# Editing a nanobody against a DUF6602 domain-containing protein

The target was a DUF6602 domain-containing protein: MDSIFNLEEFHKSITGELVSARNRVRNLIGNKNWGEEGRYKEAILRNLIKRFISPRYIVGTGFIVKNVNGKIRCTTQIDILIFDSNYPILFSEGDFYIVTPNSVKAVIEVKTRLRSGDLTEVVEKINEIGSFLEETRMLGKYDPFIGIFSYEGHHSIPSLESNIKDRIINGIKNQCYIDCITLNKDIFIKYPSLEDKFQVYHAKDFSFSFFISNLIKKVMDEPMGDESPTWFPKDKGNTKLFDIDVDI

The starting nanobody, numbered sequentially like the target: QVQLQESGGGLVQPGGSLTLSCAASGYGFRIYKSGWFRQAPGKENEGVAAIRVPNGATTYADSVKGRFTISRDNAKDTVYLRMNSLKPEDTAIYYCASVVYFPGSDDPDLYWGQGTQVTVSS

In silico complex, binder last:
Amino acid sequence: MDSIFNLEEFHKSITGELVSARNRVRNLIGNKNWGEEGRYKEAILRNLIKRFISPRYIVGTGFIVKNVNGKIRCTTQIDILIFDSNYPILFSEGDFYIVTPNSVKAVIEVKTRLRSGDLTEVVEKINEIGSFLEETRMLGKYDPFIGIFSYEGHHSIPSLESNIKDRIINGIKNQCYIDCITLNKDIFIKYPSLEDKFQVYHAKDFSFSFFISNLIKKVMDEPMGDESPTWFPKDKGNTKLFDIDVDI
Amino acid sequence: QVQLQESGGGLVQPGGSLTLSCAASGYGFRIYKSGWFRQAPGKENEGVAAIRVPNGATTYADSVKGRFTISRDNAKDTVYLRMNSLKPEDTAIYYCASVVYFPGSDDPDLYWGQGTQVTVSS
């Protein structure tokens, strides 16, 4: 019999990989290319995601466009765009793509440091992309994954609720389409499909792996079997801090 | 198992109105979204309207905005489509669909009704 796999260390290693890759760049260039750090973090996360999903799904950046009564509508620029390669691609060059809504499986906004003061704008931006997609995909079994992934952000647990609650709520108009938010490696936020509330967790190094687990589940469309504790840890236990009710 | 049953279809003159109903029955389910699709002869299925159950948010196809209204009776697990100012191009088989969750599962299931015919002609 082989040794039993250590779930906690596996998921901590995902966080370690992301942090180590980011730090490798910082250790070489320090603050001299701060504007370019955003590009490196997007690429690091895109490459990690590619390791966990079927090659049927393309991971890139770009725009989503649709034709509404002869008028072209498009999203803002999307940091991580995941789509089904079985659908036509309107434009592709390198990792840059322009696609239509029916192909889209995930949209992720990536931040180096998501400050509480920026939270409303980021939430509004990504939630508008969710609304854009919903207008075309009215009633699918699985909705596209909509997420915000930040490497760094607010750390103080005692002041967390007061810093984020109203800012998240104020970014949402009519309906919430966001599935998951990471503020850093320790704070994970999830919006369950059946509830009108965000659930905020002190995940203690698991925030990134929980984000990726939820992403993979929605992108792949297939139910995970009894192996789900290995890939999609279910037990949040006593790590939940509070809820944010989205009563709009 | 969940079963969806449509009713309220029929023949109507242009400019007329109809209300479709879709009742859900079964055990141990919670509806997350409900909606209506239609298929005209020789055409693909088209989404018409949808409603999200937790917050009541609605979505409509551009071709029906302002004329059709989707609503829900929470107590009866029934979704409605009120169709006003009907046009010949609204002629189709209308299908109800619901996305549901069963207790203890994060995986949704999608159920469809049998369909009800709506015919708009003079």

Every structure and binding effect described here was predicted by computation, not measured.

## Step 1: K33R

The binder's K33, in CDR1, formed salt bridges with the target's E134 and D143 and lay against L139. With arginine in its place, predicted affinity was lower, and the complex could not be modelled reliably. The positive charge was preserved, so the bulkier, flat guanidinium group may have fitted poorly where the lysine's compact amine had sat.

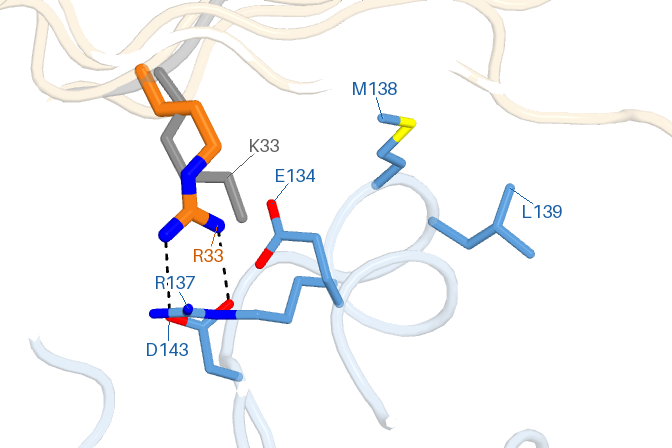
K33R near target residues E134, L139 and D143, with the old side chain gray, the new one orange and the target's residues blue. These views use one predicted model apiece and draw its polar contacts as dashes; the text counts only contacts that most of the models share.

## Step 2: P108I

P108, in the binder's CDR3, rested on the target's K141 and Y142. The isoleucine variant came out behind in the prediction, with no dependable pose. Isoleucine offers nonpolar surface too, but it lacks proline's ring, which probably helped hold the loop in shape.

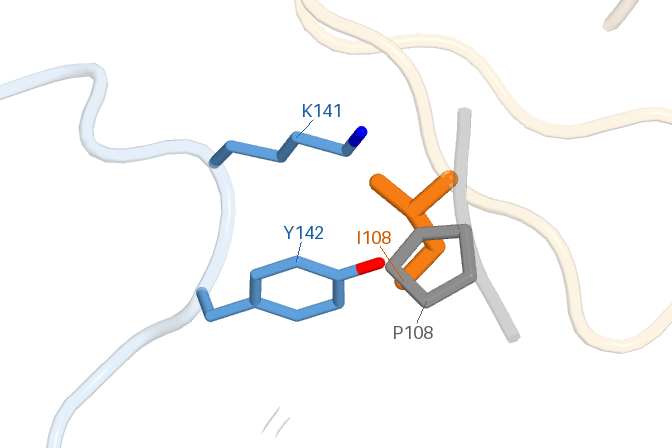
P108I beside the target's K141 and Y142.

## Step 3: L110A

Further along CDR3, L110 only grazed the target's K141. Trimming it to alanine left predicted affinity about the same. A110 settled against K141, suggesting that the rest of the leucine had contributed little. The starting design remained the baseline.

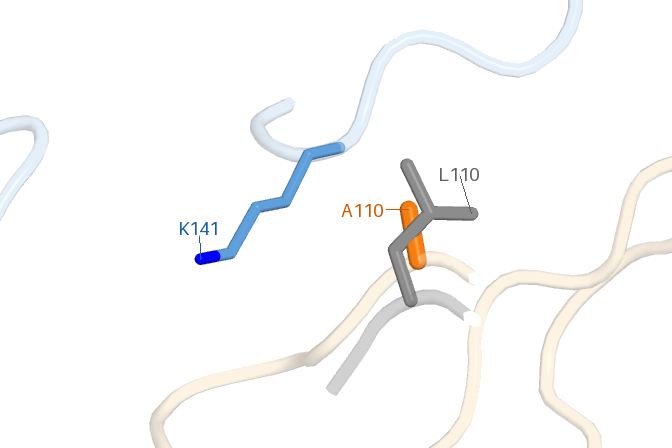
L110A next to the target's K141.

## Step 4: S34T, V99I and Y101S

The binder's S34 brushed the target's L139, and V99 sat against that same leucine. Y101 hydrogen-bonded to the target's S193 and covered both S193 and L194. Edited together, they gave a design predicted to bind worse, whose placement was uncertain. Losing the aromatic ring at 101 was a plausible cause, but crowding from either of the other edits could not be excluded.

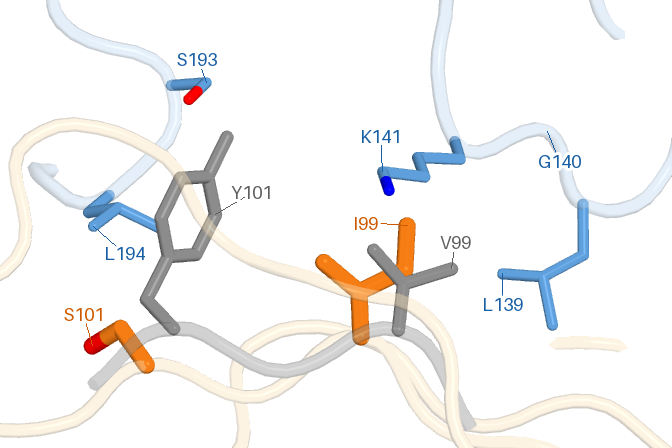
V99I and Y101S with the target's L139, K141, S193 and L194.

## Step 5: Y32F, N55S and L110A

The binder's Y32 hydrogen-bonded to the target's D143 and leaned on S193 and L194. N55, in CDR2, made glancing contact with the target's N174, Q175 and D196, as L110 did with K141. Predicted affinity increased with this combination, and all three edits entered the baseline.

F32 gave up the hydrogen bond but stayed on S193 and L194, S55 formed a hydrogen bond to Q175, and A110 again met K141. Elsewhere, the binder's R52 gained contact with the target's Y177, while its D107 lost a salt bridge to the target's K217. Since L110A alone had been neutral, the gain probably involved Y32F, N55S or both, but their effects could not be separated.

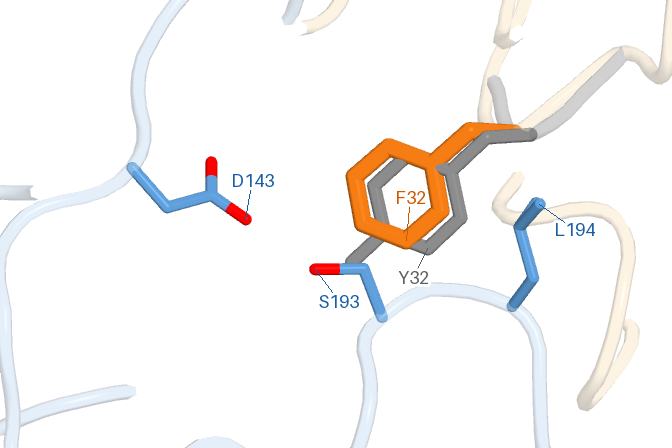
Y32F among the target's D143, S193 and L194.

## Step 6: K33Y, G35D and A57T

In the new baseline, K33 paired with the target's D143 and hydrogen-bonded to the backbone of G140. The binder's G35 lay just within reach of the target's L139, and A57 rested on Q175. Predicted affinity was much lower after these edits, and no trustworthy pose emerged. Tyrosine could not supply the lysine's charge, and aspartate put an acid beside a leucine. Either could have been costly, as could the bulkier threonine, so no single edit could be blamed.

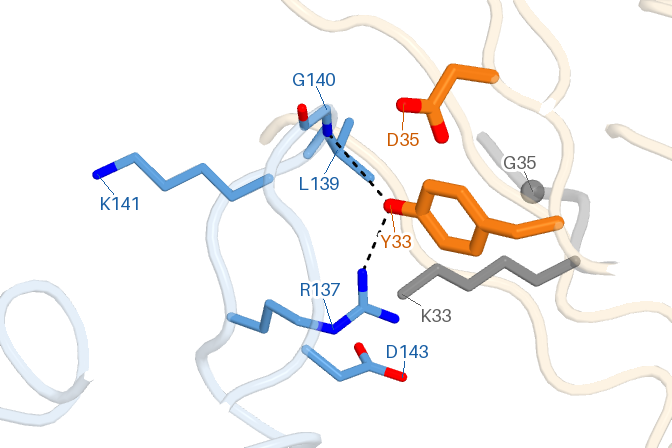
K33Y and G35D near the target's L139, G140 and D143.

## Step 7: Y101F

The binder's Y101 still lay across the target's S193 and L194, hydrogen-bonding to the serine. Removing its hydroxyl was predicted to strengthen binding, and Y101F joined the baseline. F101 kept both contacts without the hydrogen bond. The ring was apparently the useful part, and the bond may not have repaid the cost of taking a hydroxyl out of water.

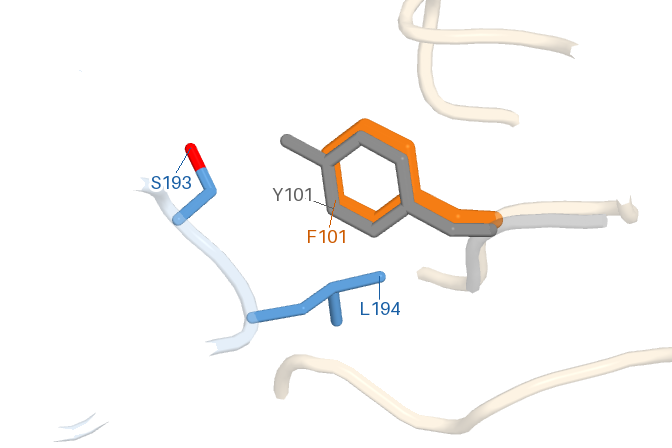
Y101F against the target's S193 and L194.

## Step 8: D109N

D109, in the binder's CDR3, only skimmed the target's K141. The neutral amide came out behind the baseline in the prediction. N109 remained just as marginal, and the binder's T59 picked up contact with the target's E135. These contacts did not explain the loss, though the aspartate may have been attracted to K141 without forming a salt bridge.

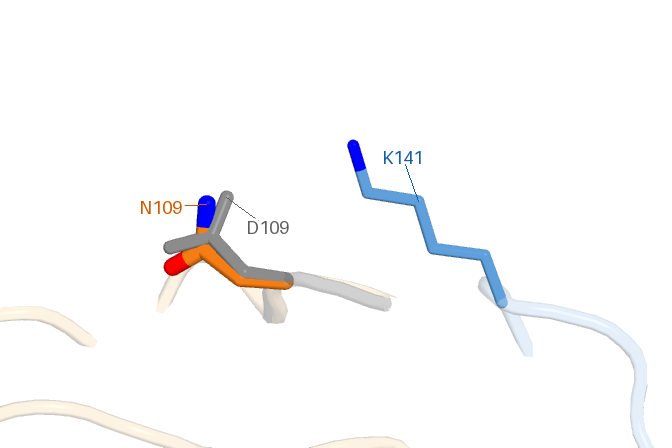
D109N near the target's K141.

## Step 9: G35R

The binder's G35, at the fringe of the target's L139, was replaced by arginine. This design was predicted to bind far worse and could not be placed with confidence. Both designs that added a side chain here had fared very badly, with opposite charges, which pointed to a lack of room or an intolerance of charge beside L139. Only this step tested the position alone.

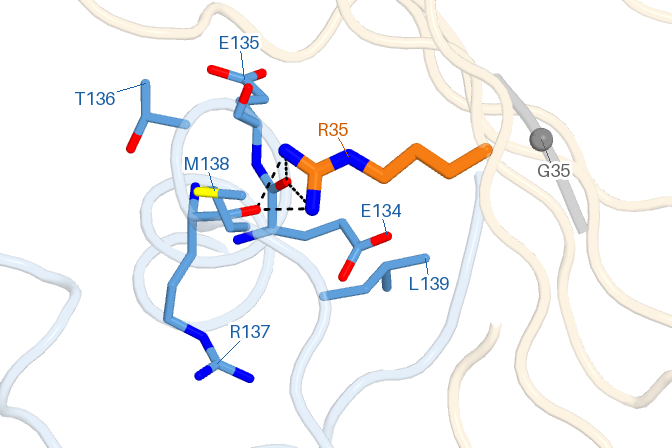
G35R alongside the target's stretch from E134 to L139.

## Step 10: S55R

The binder's S55 had been hydrogen-bonding to the target's Q175. On changing it to arginine, predicted affinity decreased.

R55 reached a salt bridge with the target's D196 and a hydrogen bond to the backbone of V246, but left Q175. The binder's R30 traded its hydrogen bond to the backbone of the target's L194 for a salt bridge with E195, its P54 moved from L194 to D196, and its K33 gained contact with L139. The new charge pairs apparently did not make up for the contacts lost at Q175 and L194.

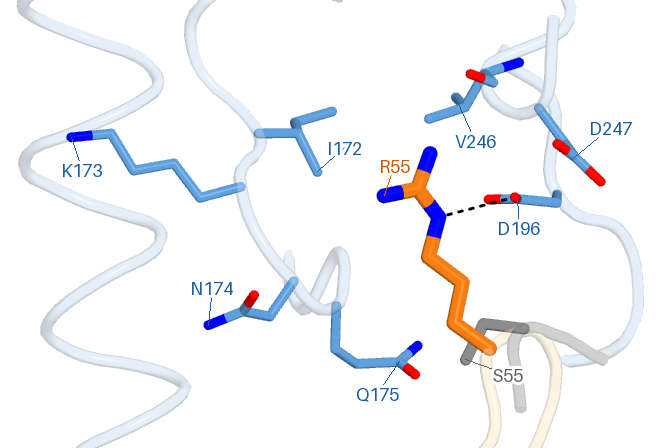
S55R with the target's Q175, D196 and V246.

## Step 11: T59V

T59, in the binder's CDR2, sat against the target's E134 and M138. Valine has nearly the same shape, yet predicted affinity was much lower. V59 left E134 and lay along E135, T136, R137 and M138, while the binder's R52 lost the target's Y177 and its K33 gained L139. The interface seemed to have shifted. The threonine hydroxyl may have suited the acidic surroundings, but it had shown no hydrogen bond to the target, and the size of the loss remained unexplained.

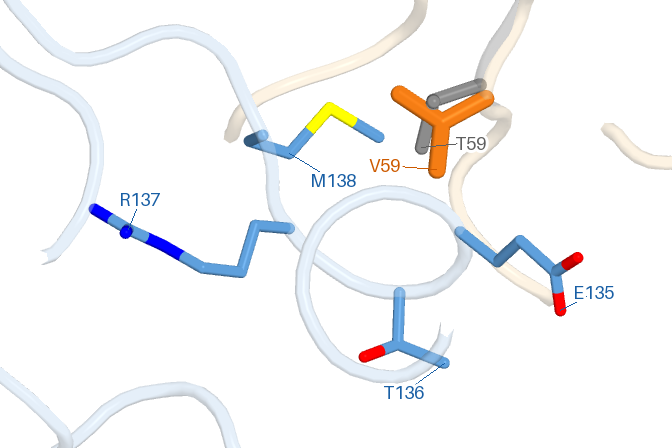
T59V with the target's E135 to M138, showing the old binder laid onto the new pose.

## Step 12: A97P

A97, at the base of the binder's CDR3, had only faint contact with the target's L139. Proline there was predicted to weaken binding greatly, and the pose became unreliable. Proline lacks a backbone NH and restricts the chain, so it probably disturbed the strand leading into CDR3.

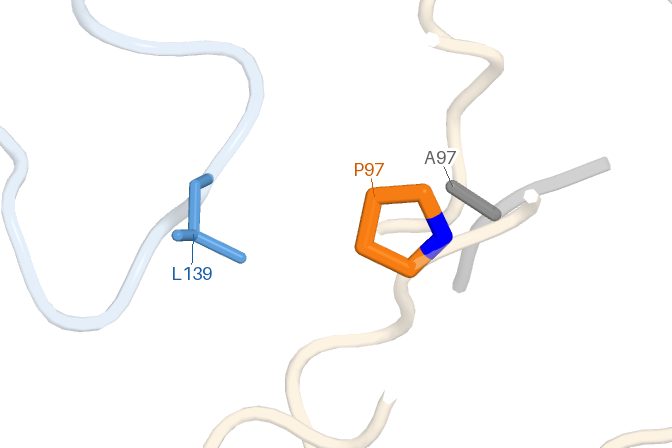
A97P near the target's L139.

## Step 13: S34M

The binder's S34, in CDR1, made only passing contact with the target's L139. With methionine there, predicted affinity was higher, and S34M was carried into the baseline. M34 was just as peripheral to L139, and the binder's F37 lost its contact with that leucine, so the interface offered no explanation. This position usually faces into a nanobody's core, where methionine might have supported CDR1 better than serine.

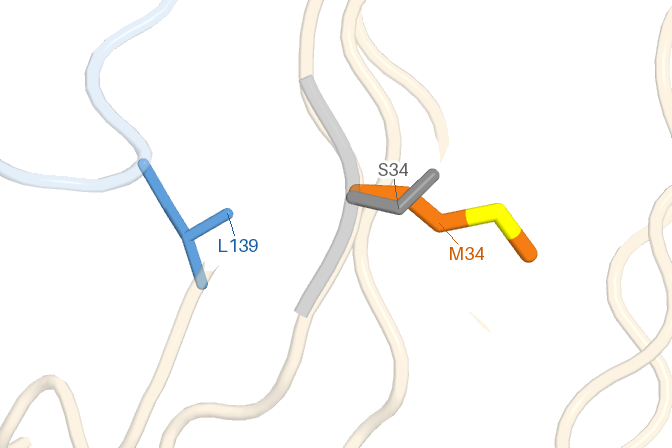
S34M and the target's L139.

## Step 14: P108M

The binder's P108, still resting on the target's K141 and Y142, was changed to methionine. The result came out far behind in the prediction.

M108 kept K141, hydrogen-bonding to it through its own backbone, and reached L194, but lost Y142. The binder's R30 no longer lay against the target's L194, its F101 left S193, and its D107 gained contact with P223 while losing the salt bridge to K217, which had returned in the baseline. As with isoleucine, the likeliest reading was that the loop depended on proline's constraint.

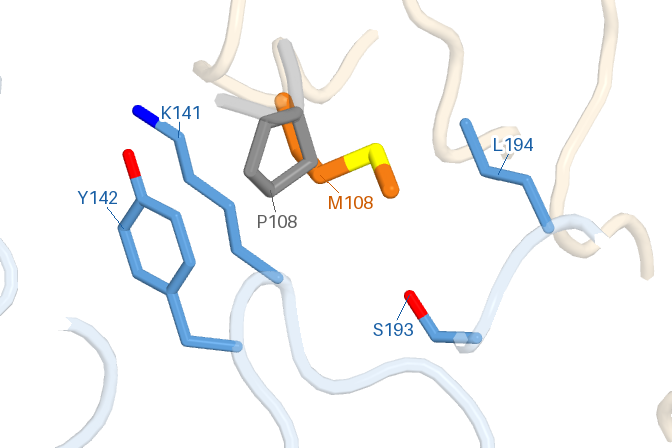
P108M among the target's K141, Y142, S193 and L194.

## The final design

The best design carried Y32F, S34M, N55S, Y101F and L110A. It had a confidently modelled interface and was predicted to bind far better than the starting nanobody.

Its sequence: QVQLQESGGGLVQPGGSLTLSCAASGYGFRIFKMGWFRQAPGKENEGVAAIRVPSGATTYADSVKGRFTISRDNAKDTVYLRMNSLKPEDTAIYYCASVVFFPGSDDPDAYWGQGTQVTVSS

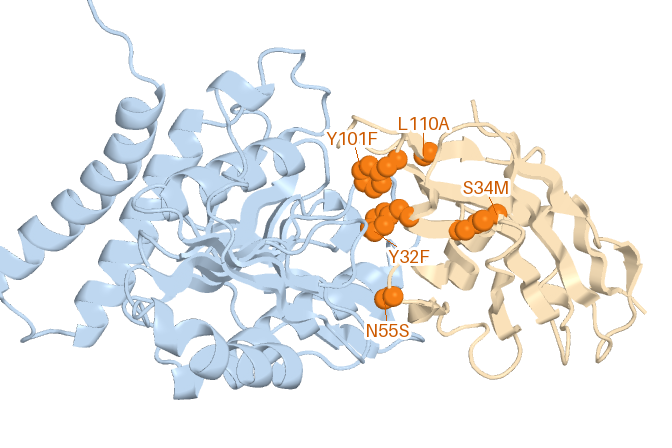
The final complex, with the target pale blue, the binder pale orange and side chains that differ from the start as orange spheres.

## What this target wants from a binder

The predictions favored aromatic rings over the target's S193 and L194, supplied by the binder's F32 and F101, with R30 and P54 also meeting L194. Phenylalanine beat tyrosine at 101, whereas at 32 it was tested only in combination. The target's acidic E134 and D143 were matched by positive side chains: K33 paired with D143 and bonded to the G140 backbone, and R52 paired with both acids. Lysine was preferred to arginine at 33.

Around the target's M138, L139 and Q175, the favored binder residues were small: G35, A50, S55, A57 and T59. In CDR3, V99, P108 and A110 lay against the target's K141, and D106 and D107 paired with its K234 and K217. The predictions also preferred aspartate at 109 and methionine at 34, despite their marginal contacts.

They argued against a large, charged side chain at 35, arginine at 55, valine at 59, proline at 97 and replacing the proline at 108. New hydrogen bonds or salt bridges brought no predicted benefit in the designs that loosened the binder's hold on the target's S193 or L194.